# Fitting an antibody to the surface of TusB

How can one antibody cover small hydrophobic side chains while satisfying the charges and exposed backbone around them? This site on Shewanella TusB, a sulfurtransferase complex subunit, poses that problem: helical alanines and leucines lie beside polar loops, and burying a polar group without a partner is costly. Every structure and effect here is predicted, and none comes from measurement.

Target: MILHLIKDTPANSSALNTCLRYARKQTDSILLSGNAVNCLLQAEVLAHLADYKIYVSQEDVAARGLTRFLKQIEQVNYSEFVALSLKYDKVISW

Starting antibody Fv: VH: EVQLVESGGGLVQPGGSLRLSCAASGFTISKYLMHWVRQAPGKGLEWVASISAKGDDTSYADSVKGRFTISADTSKNTAYLQMNSLRAEDTAVYYCARARQPLYGTLGYNALLYWGQGTLVTVSS VL: DIQMTQSPSSLSASVGDRVTITCRASQSIGIFLAWYQQKPGSAPSLLIYSATKLQSGVPSRFSGSRSGTDFTLTISSLQPEDFATYYCQQNFLSWILTFGQGTKVEIK

The predicted pose of the binder on its target:
Amino acid sequence: MILHLIKDTPANSSALNTCLRYARKQTDSILLSGNAVNCLLQAEVLAHLADYKIYVSQEDVAARGLTRFLKQIEQVNYSEFVALSLKYDKVISW
Amino acid sequence: EVQLVESGGGLVQPGGSLRLSCAASGFTISKYLMHWVRQAPGKGLEWVASISAKGDDTSYADSVKGRFTISADTSKNTAYLQMNSLRAEDTAVYYCARARQPLYGTLGYNALLYWGQGTLVTVSS
Amino acid sequence: DIQMTQSPSSLSASVGDRVTITCRASQSIGIFLAWYQQKPGSAPSLLIYSATKLQSGVPSRFSGSRSGTDFTLTISSLQPEDFATYYCQQNFLSWILTFGQGTKVEIK
Repeated sequence: MILHLIKDTPANSSALNTCLRYARKQTDSILLSGNAVNCLLQAEVLAHLADYKIYVSQEDVAARGLTRFLKQIEQVNYSEFVALSLKYDKVISW
Repeated sequence: EVQLVESGGGLVQPGGSLRLSCAASGFTISKYLMHWVRQAPGKGLEWVASISAKGDDTSYADSVKGRFTISADTSKNTAYLQMNSLRAEDTAVYYCARARQPLYGTLGYNALLYWGQGTLVTVSS
Repeated sequence: DIQMTQSPSSLSASVGDRVTITCRASQSIGIFLAWYQQKPGSAPSLLIYSATKLQSGVPSRFSGSRSGTDFTLTISSLQPEDFATYYCQQNFLSWILTFGQGTKVEIK
């Protein structure tokens, strides 16, 4: 079980595309933070993520005024991120 | 077995109020988005309101914003729609519906899988 | 706001016909579209979710397809129980839902 981190990447960047090639839909999760949270406003990006469990940084979403636009995605603060990361065998940054 | 049972519909005068109930069984409403959808006689489906499992996070159609309040009581496993300042155009069958997957499941998910049988609200002098 | 334009508003067909209903979104919604069937006096029932995925228990004669913002529901061989009204519904970002106007499929 792997938690995949994506931070500060543009939508459809090589980091996201590479992550999706390795992420396992049934066991892995994806957390977006920094500027990467903006890509979730694009319907085609969300379509590629449709079968994955997704988290977003609450702080980064709030800082960008996106809280009400990303309500369906679980928003985690820093302490919740730490607790979340402990549930996975490995954390990989892309 | 998942079931949703609406109640509280009836005849009301314009400017009046009604409270609809949606009693849920076979699942815990705290885990799902719950929705109200209405259908005026001979017309299509119109989304009205949604509430998250925690009860405070809500969304409303523009046609009802400021007049209707969606809420939930997790201890009774029941969602509610408080309808105030009712108008003739609010006359409809009101359905309660549940999303296919839990709120924080996968994104390919939010179709409305379970529906109640509806409760009729008639707004007429 | 996302608008869903459904066509036709009604059609007449015979048992065994291939029926096609279309729905157009006013902006990109990816795959976040569902199809419902509603019979008179009953609540809607889910046919297709995520544009193309068949809900469990729905006959395989129903299928969904997508080309950009254009979505199609197809009934490959119409059965007597398929005379009903059909609705598309967008659920992109889930908290605001929009239905098409509906398509009534009637016996010819």

HC and LC mark heavy- and light-chain residues, numbered sequentially along each chain; unmarked residues belong to TusB. Each mutant is built on and compared with the running best, initially this starting design.

## The HC third loop and its neighbors

HC Tyr104 lies against Gln72, Ile73 and Glu74, its backbone bonded to Lys53. HC Tyr109 touches Gln72, LC Ser28 hydrogen-bonds to Glu44, and LC Ile31 covers Ala47. What follows from changing HC tyrosine 104 to threonine, HC tyrosine 109 to isoleucine, LC serine 28 to methionine and LC isoleucine 31 to valine?

Computed binding drops sharply. Both LC replacements still touch their partners, but the HC replacements hardly reach TusB, suggesting that the rings supply useful surface.

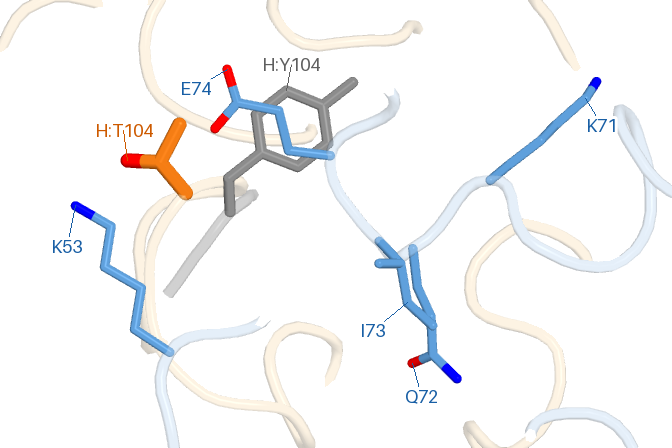
HC tyrosine 104 to threonine near Gln72 and Glu74, with the old side chain gray, the new orange and target residues blue. In every panel, a dashed line is a polar contact in that particular model; the text goes by what most predictions agree on, which may be fewer bonds.

HC Leu103 has no steady contact, and LC Ile29 grazes Ala43. What about HC leucine 103 to tyrosine with LC isoleucine 29 to threonine?

The calculation strongly disfavors it. HC Tyr103 reaches Gln72 and the Lys71 backbone, but HC Tyr104 loses Gln72 and HC Leu107 its backbone bond to Ala50. The new ring may displace its own loop.

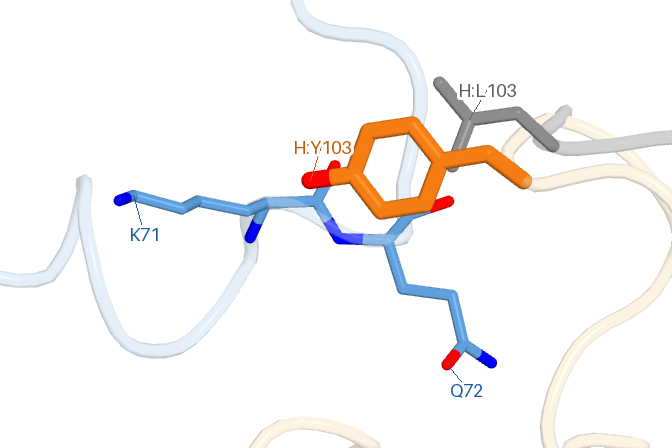
HC leucine 103 to tyrosine beside Lys71 and Gln72.

HC Ser59 brushes Lys71, while LC Trp95 rests on Lys71 and Gln72. How do HC serine 59 to glutamine, HC tyrosine 104 to histidine, LC serine 28 to tyrosine and LC tryptophan 95 to tyrosine fare together?

They are predicted to bind far worse, and no reliable structure emerges to explain why.

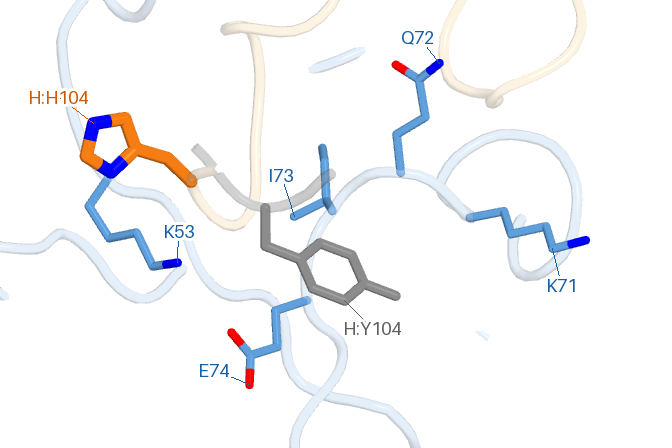
HC tyrosine 104 to histidine near Gln72 and Glu74.

The HC Thr58 backbone bonds to Lys71, LC Gly30 skims the helix around Glu44, and LC Leu93 meets Leu46. What if we change HC threonine 58 to valine, LC serine 28 to asparagine, LC glycine 30 to aspartate and LC leucine 93 to histidine?

This mutant underperforms badly in silico. Its placement is uncertain, so repulsion between the aspartate and Glu44 is only a guess.

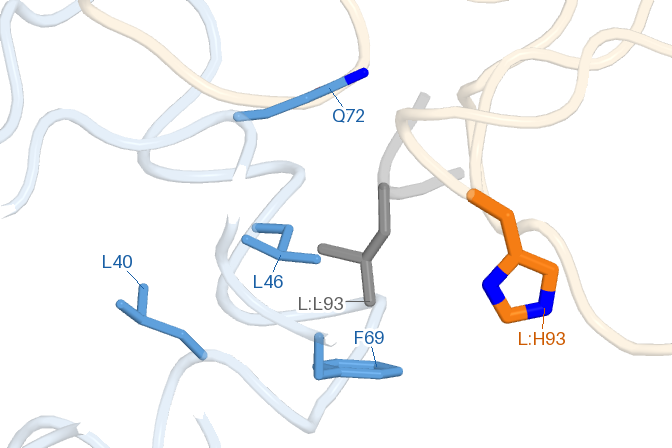
LC leucine 93 to histidine near Leu46 and Phe69.

Back at the Lys71, Gln72 and Ala47 contacts, what comes of HC serine 59 to asparagine, HC tyrosine 104 to asparagine and LC isoleucine 31 to tyrosine?

Predicted binding falls steeply. HC Asn104 keeps the backbone bond without the ring's packing, and new bonds from HC Asp57 and HC Thr58 to Arg68 apparently cannot compensate.

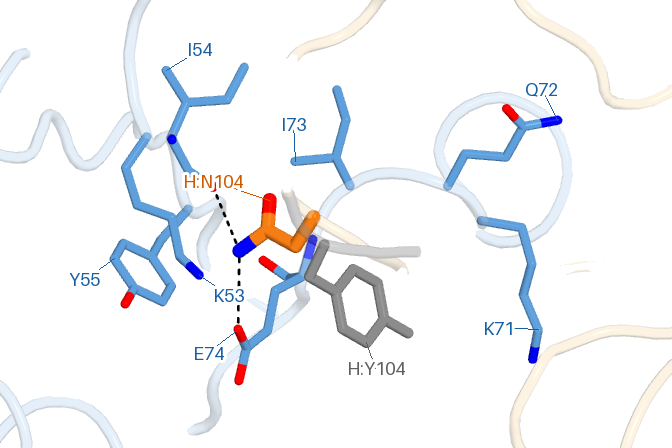
HC tyrosine 104 to asparagine near Lys53 and Glu74.

## Around Gln72 and Asp51

HC Gly55 has no stable partner, and LC Ser94 just reaches Gln72. What do HC glycine 55 to asparagine and LC serine 94 to glycine do?

Computed binding goes up, and both enter the running best. The LC Gly94 backbone bonds to Gln72, perhaps through glycine's flexibility. HC Asn55 makes no steady contact, though neither substitution is tested alone.

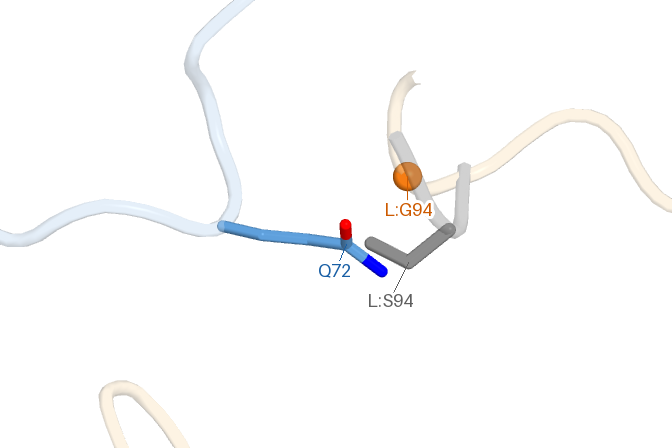
LC serine 94 to glycine beside Gln72.

At the ring over Ile73 and the glycine near Glu44, how does HC tyrosine 104 to leucine with LC glycine 30 to isoleucine perform?

It is heavily disfavored by the calculation, with no dependable pose. Lost ring packing or crowding at the helix could contribute.

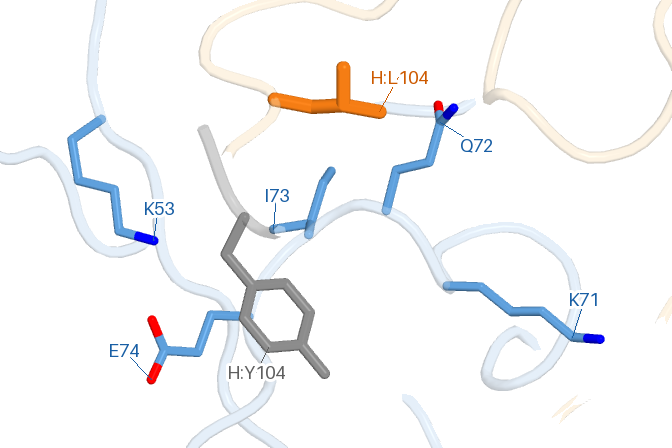
HC tyrosine 104 to leucine, overlaid on the earlier pose near Gln72 and Ile73.

HC Thr106 contacts Asp51 and Tyr52, LC Ile31 touches Ala47, and LC Leu93 now meets Leu41. What about HC threonine 106 to valine, LC isoleucine 31 to phenylalanine and LC leucine 93 to phenylalanine?

The mutant is predicted to bind worse. The first two keep their partners, but LC Phe93 leaves Leu41, and HC Leu107 loses Leu46 and its Ala50 bond. Added bulk may unsettle the fit.

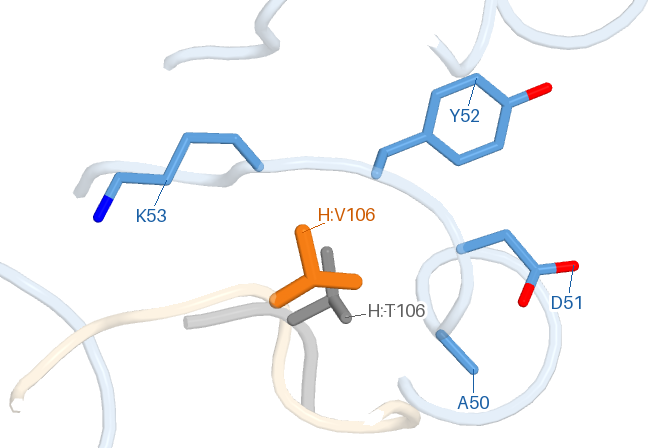
HC threonine 106 to valine beside Asp51 and Tyr52.

HC Thr58 bonds to Lys71, and HC Tyr109 now to Asp51. Do HC threonine 58 to tyrosine and HC tyrosine 109 to glutamate matter?

Computed binding scarcely moves, so the running best stays. The Lys71 bond survives, plausibly because it uses the antibody's backbone, while HC Glu109 disengages.

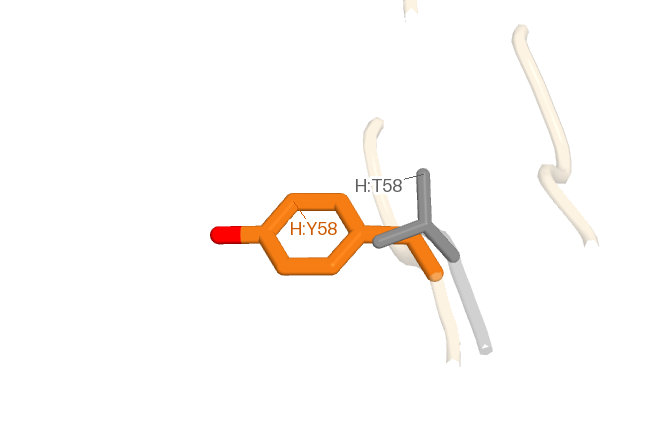
HC threonine 58 to tyrosine, with no target residue close enough to draw.

HC Asp57 forms a salt bridge with Lys71. What happens with HC aspartate 57 to glutamate, HC tyrosine 109 to lysine and LC isoleucine 29 to valine?

The calculation finds little difference, and nothing is kept. Glutamate preserves the bridge, but HC Lys109 never settles on Asp51: opposite charges need not pair.

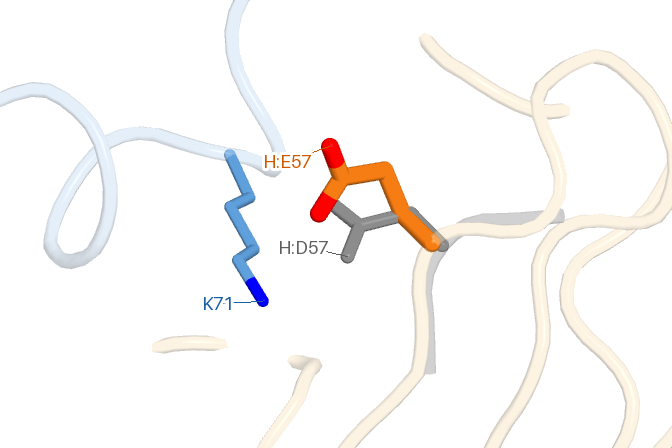
HC aspartate 57 to glutamate beside Lys71.

## The Ala43 helix and the adjoining loops

LC Phe92 covers Ala43 and Leu46. How does LC phenylalanine 92 to valine fare alongside HC tyrosine 104 to arginine and LC serine 28 to phenylalanine?

The combination greatly underperforms in silico, leaving a model too uncertain to show the cause.

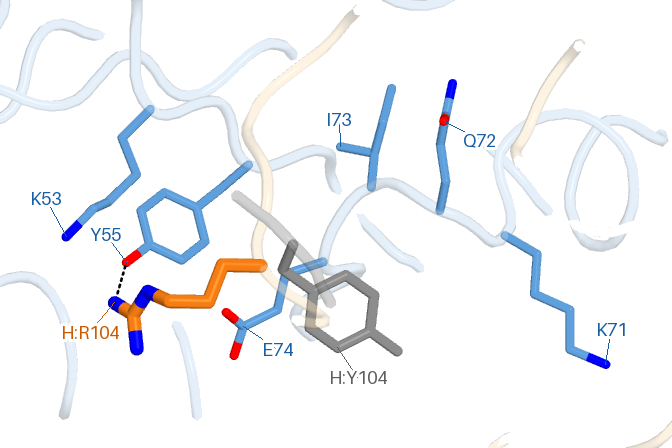
HC tyrosine 104 to arginine near Lys53 and Glu74.

HC Leu107 sits against Leu46, Gln72 and Ile73. What results from HC leucine 107 to isoleucine, HC tyrosine 104 to glycine, LC phenylalanine 92 to leucine and LC tryptophan 95 to threonine?

Computed binding goes down. Packing shrinks wherever a ring is removed, and LC Gly94 loses its bond. New bonds to Gln72 from HC Gly104 and HC Asn110 may cushion the loss.

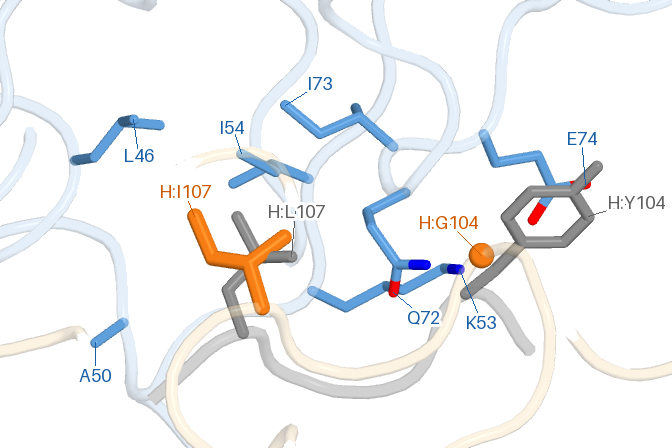
HC leucine 107 to isoleucine and HC tyrosine 104 to glycine near Leu46 and Gln72.

What about HC tyrosine 104 to threonine, HC threonine 106 to alanine, LC phenylalanine 92 to valine and LC leucine 93 to alanine, at contacts with Ile73, Tyr52, Leu46 and Leu41, respectively?

Predicted binding is far worse. All four contacts disappear, probably because the shorter side chains cannot span the gaps.

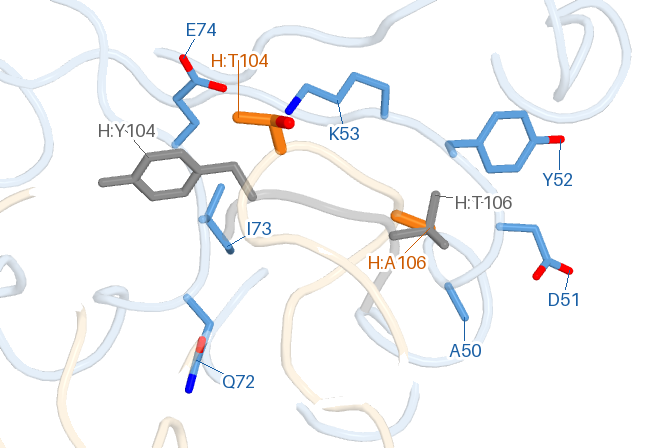
HC tyrosine 104 to threonine and HC threonine 106 to alanine near Tyr52 and Ile73.

HC Gly108 pairs with the Ala50 backbone, and LC Ser28 still bonds to Glu44. Where do HC glycine 108 to asparagine, LC serine 28 to leucine and LC phenylalanine 92 to tyrosine lead?

They roughly tie in silico and are not retained. Both bonds vanish, but HC Asn108 bonds to Asp51 and LC Tyr92 to the backbone of Leu41 and Ala43, suggesting an even trade.

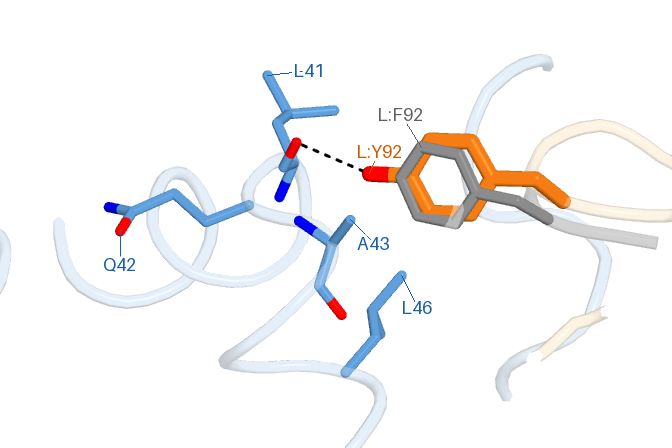
LC phenylalanine 92 to tyrosine beside Leu41 and Ala43.

## The LC third loop and its HC neighbors

LC Trp95 rests on Lys71 and Gln72, while HC Leu33 and HC Ala99 lack steady contacts. What is the effect of LC tryptophan 95 to phenylalanine, HC leucine 33 to valine and HC alanine 99 to aspartate?

The calculation favors this mutant, which becomes the running best. LC Phe95 lies against Arg68 and Phe69, and both HC replacements graze Gln72. Repacking may outweigh lost backbone bonds to Lys71 and Ala50, though no single substitution can be credited.

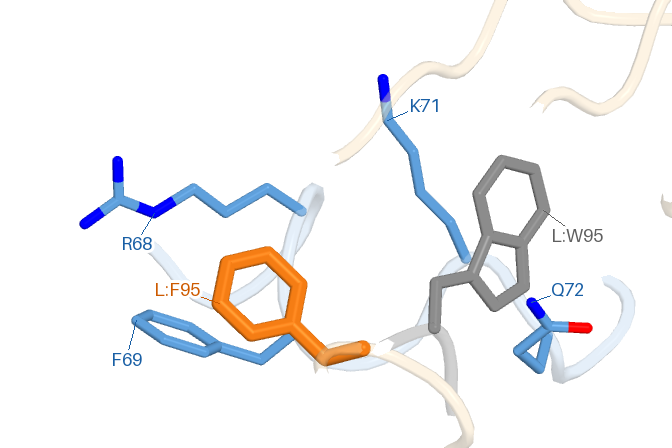
LC tryptophan 95 to phenylalanine near Arg68 and Phe69.

LC Phe92 now spans Leu41, Gln42, Ala43 and Leu46. What if LC phenylalanine 92 to leucine accompanies substitutions at positions without steady contacts: HC alanine 53 to threonine, LC isoleucine 96 to proline and LC leucine 97 to serine?

The mutant outperforms the running best in silico, and all four carry forward. LC Leu92 keeps only Ala43 and LC Phe95 leaves Arg68, but HC Asn55 now touches and hydrogen-bonds to Lys71. The benefit may come indirectly from reshaped loops.

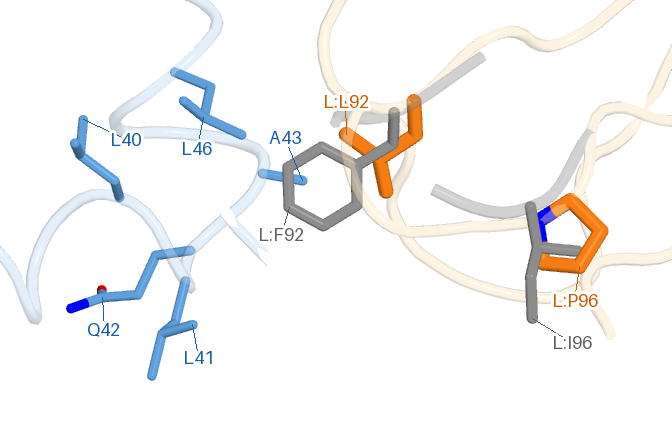
LC phenylalanine 92 to leucine and LC isoleucine 96 to proline, with Ala43 and Leu46.

HC Leu107 now nestles among Leu46, Leu49, Ala50, Ile54 and Ile73, and LC Phe95 meets Phe69. How do HC leucine 107 to isoleucine and LC phenylalanine 95 to tryptophan compare?

Predicted binding is about level, and neither is adopted. Tryptophan keeps Phe69; isoleucine loses Leu46 and Ile73 but apparently fills enough of the patch.

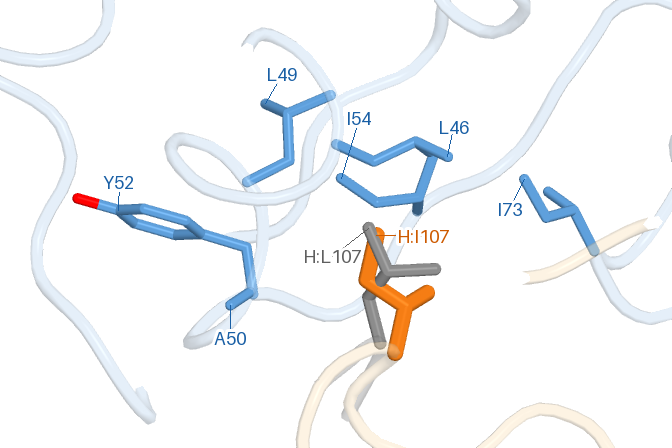
HC leucine 107 to isoleucine among Leu49, Ala50 and Ile54.

Nearby, HC Leu103 brushes Gln72 and LC Phe32 touches Leu46. What about HC leucine 103 to phenylalanine, HC leucine 107 to tryptophan and LC phenylalanine 32 to tyrosine?

Computed binding plunges. Overcrowding is plausible, but there is no trustworthy pose to confirm it.

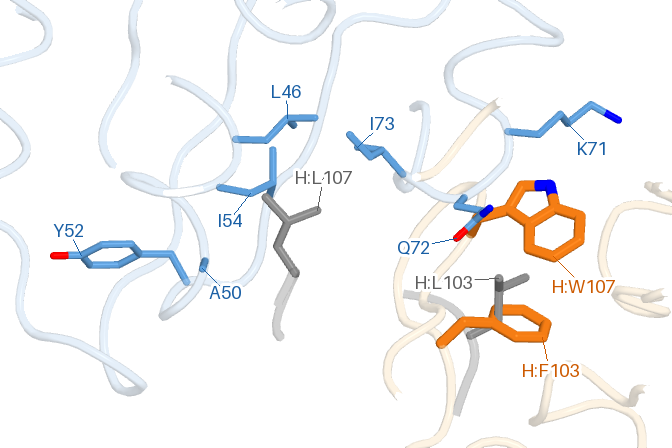
HC leucine 107 to tryptophan and HC leucine 103 to phenylalanine, overlaid on the earlier pose near Leu46 and Gln72.

## What this surface asks of a binder

The overall best is the mutant that introduces LC Pro96. With nine accumulated substitutions, it has a confidently modelled interface and is predicted to bind far better than the start.

Final design: VH: EVQLVESGGGLVQPGGSLRLSCAASGFTISKYVMHWVRQAPGKGLEWVASISTKNDDTSYADSVKGRFTISADTSKNTAYLQMNSLRAEDTAVYYCARDRQPLYGTLGYNALLYWGQGTLVTVSS VL: DIQMTQSPSSLSASVGDRVTITCRASQSIGIFLAWYQQKPGSAPSLLIYSATKLQSGVPSRFSGSRSGTDFTLTISSLQPEDFATYYCQQNLLGFPSTFGQGTKVEIK

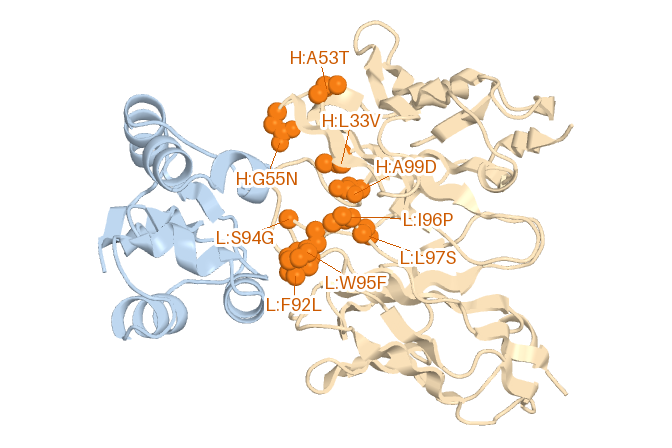
The final complex, with TusB pale blue, the antibody pale orange and substituted side chains as orange spheres.

The predictions favor HC Tyr104 across Gln72, Ile73 and Glu74. Every mutant replacing it underperforms, although each carries other substitutions. They also favor a medium aliphatic side chain at HC 107 against Leu49, Ala50 and Ile54, flanked by HC Thr106 on Asp51 and Tyr52 and the HC Gly108 backbone on Ala50.

The favored LC third loop combines LC Gly94 and LC Pro96 with hydrophobic contacts: LC Leu92 on Ala43, LC Leu93 on Phe69, Leu70 and Ile73, and phenylalanine or tryptophan at LC 95 on Phe69. Polar partners complete the modelled rim, with HC Asn55 at Lys71, LC Lys53 at Asp51, and LC Ser28 and LC Arg66 at Glu44. HC 109 appears tolerant of change.

The calculations argue against shrinking several packing residues together, and against combinations that put aromatic rings at HC 103 or HC 107, or a bulky or acidic side chain at LC 30.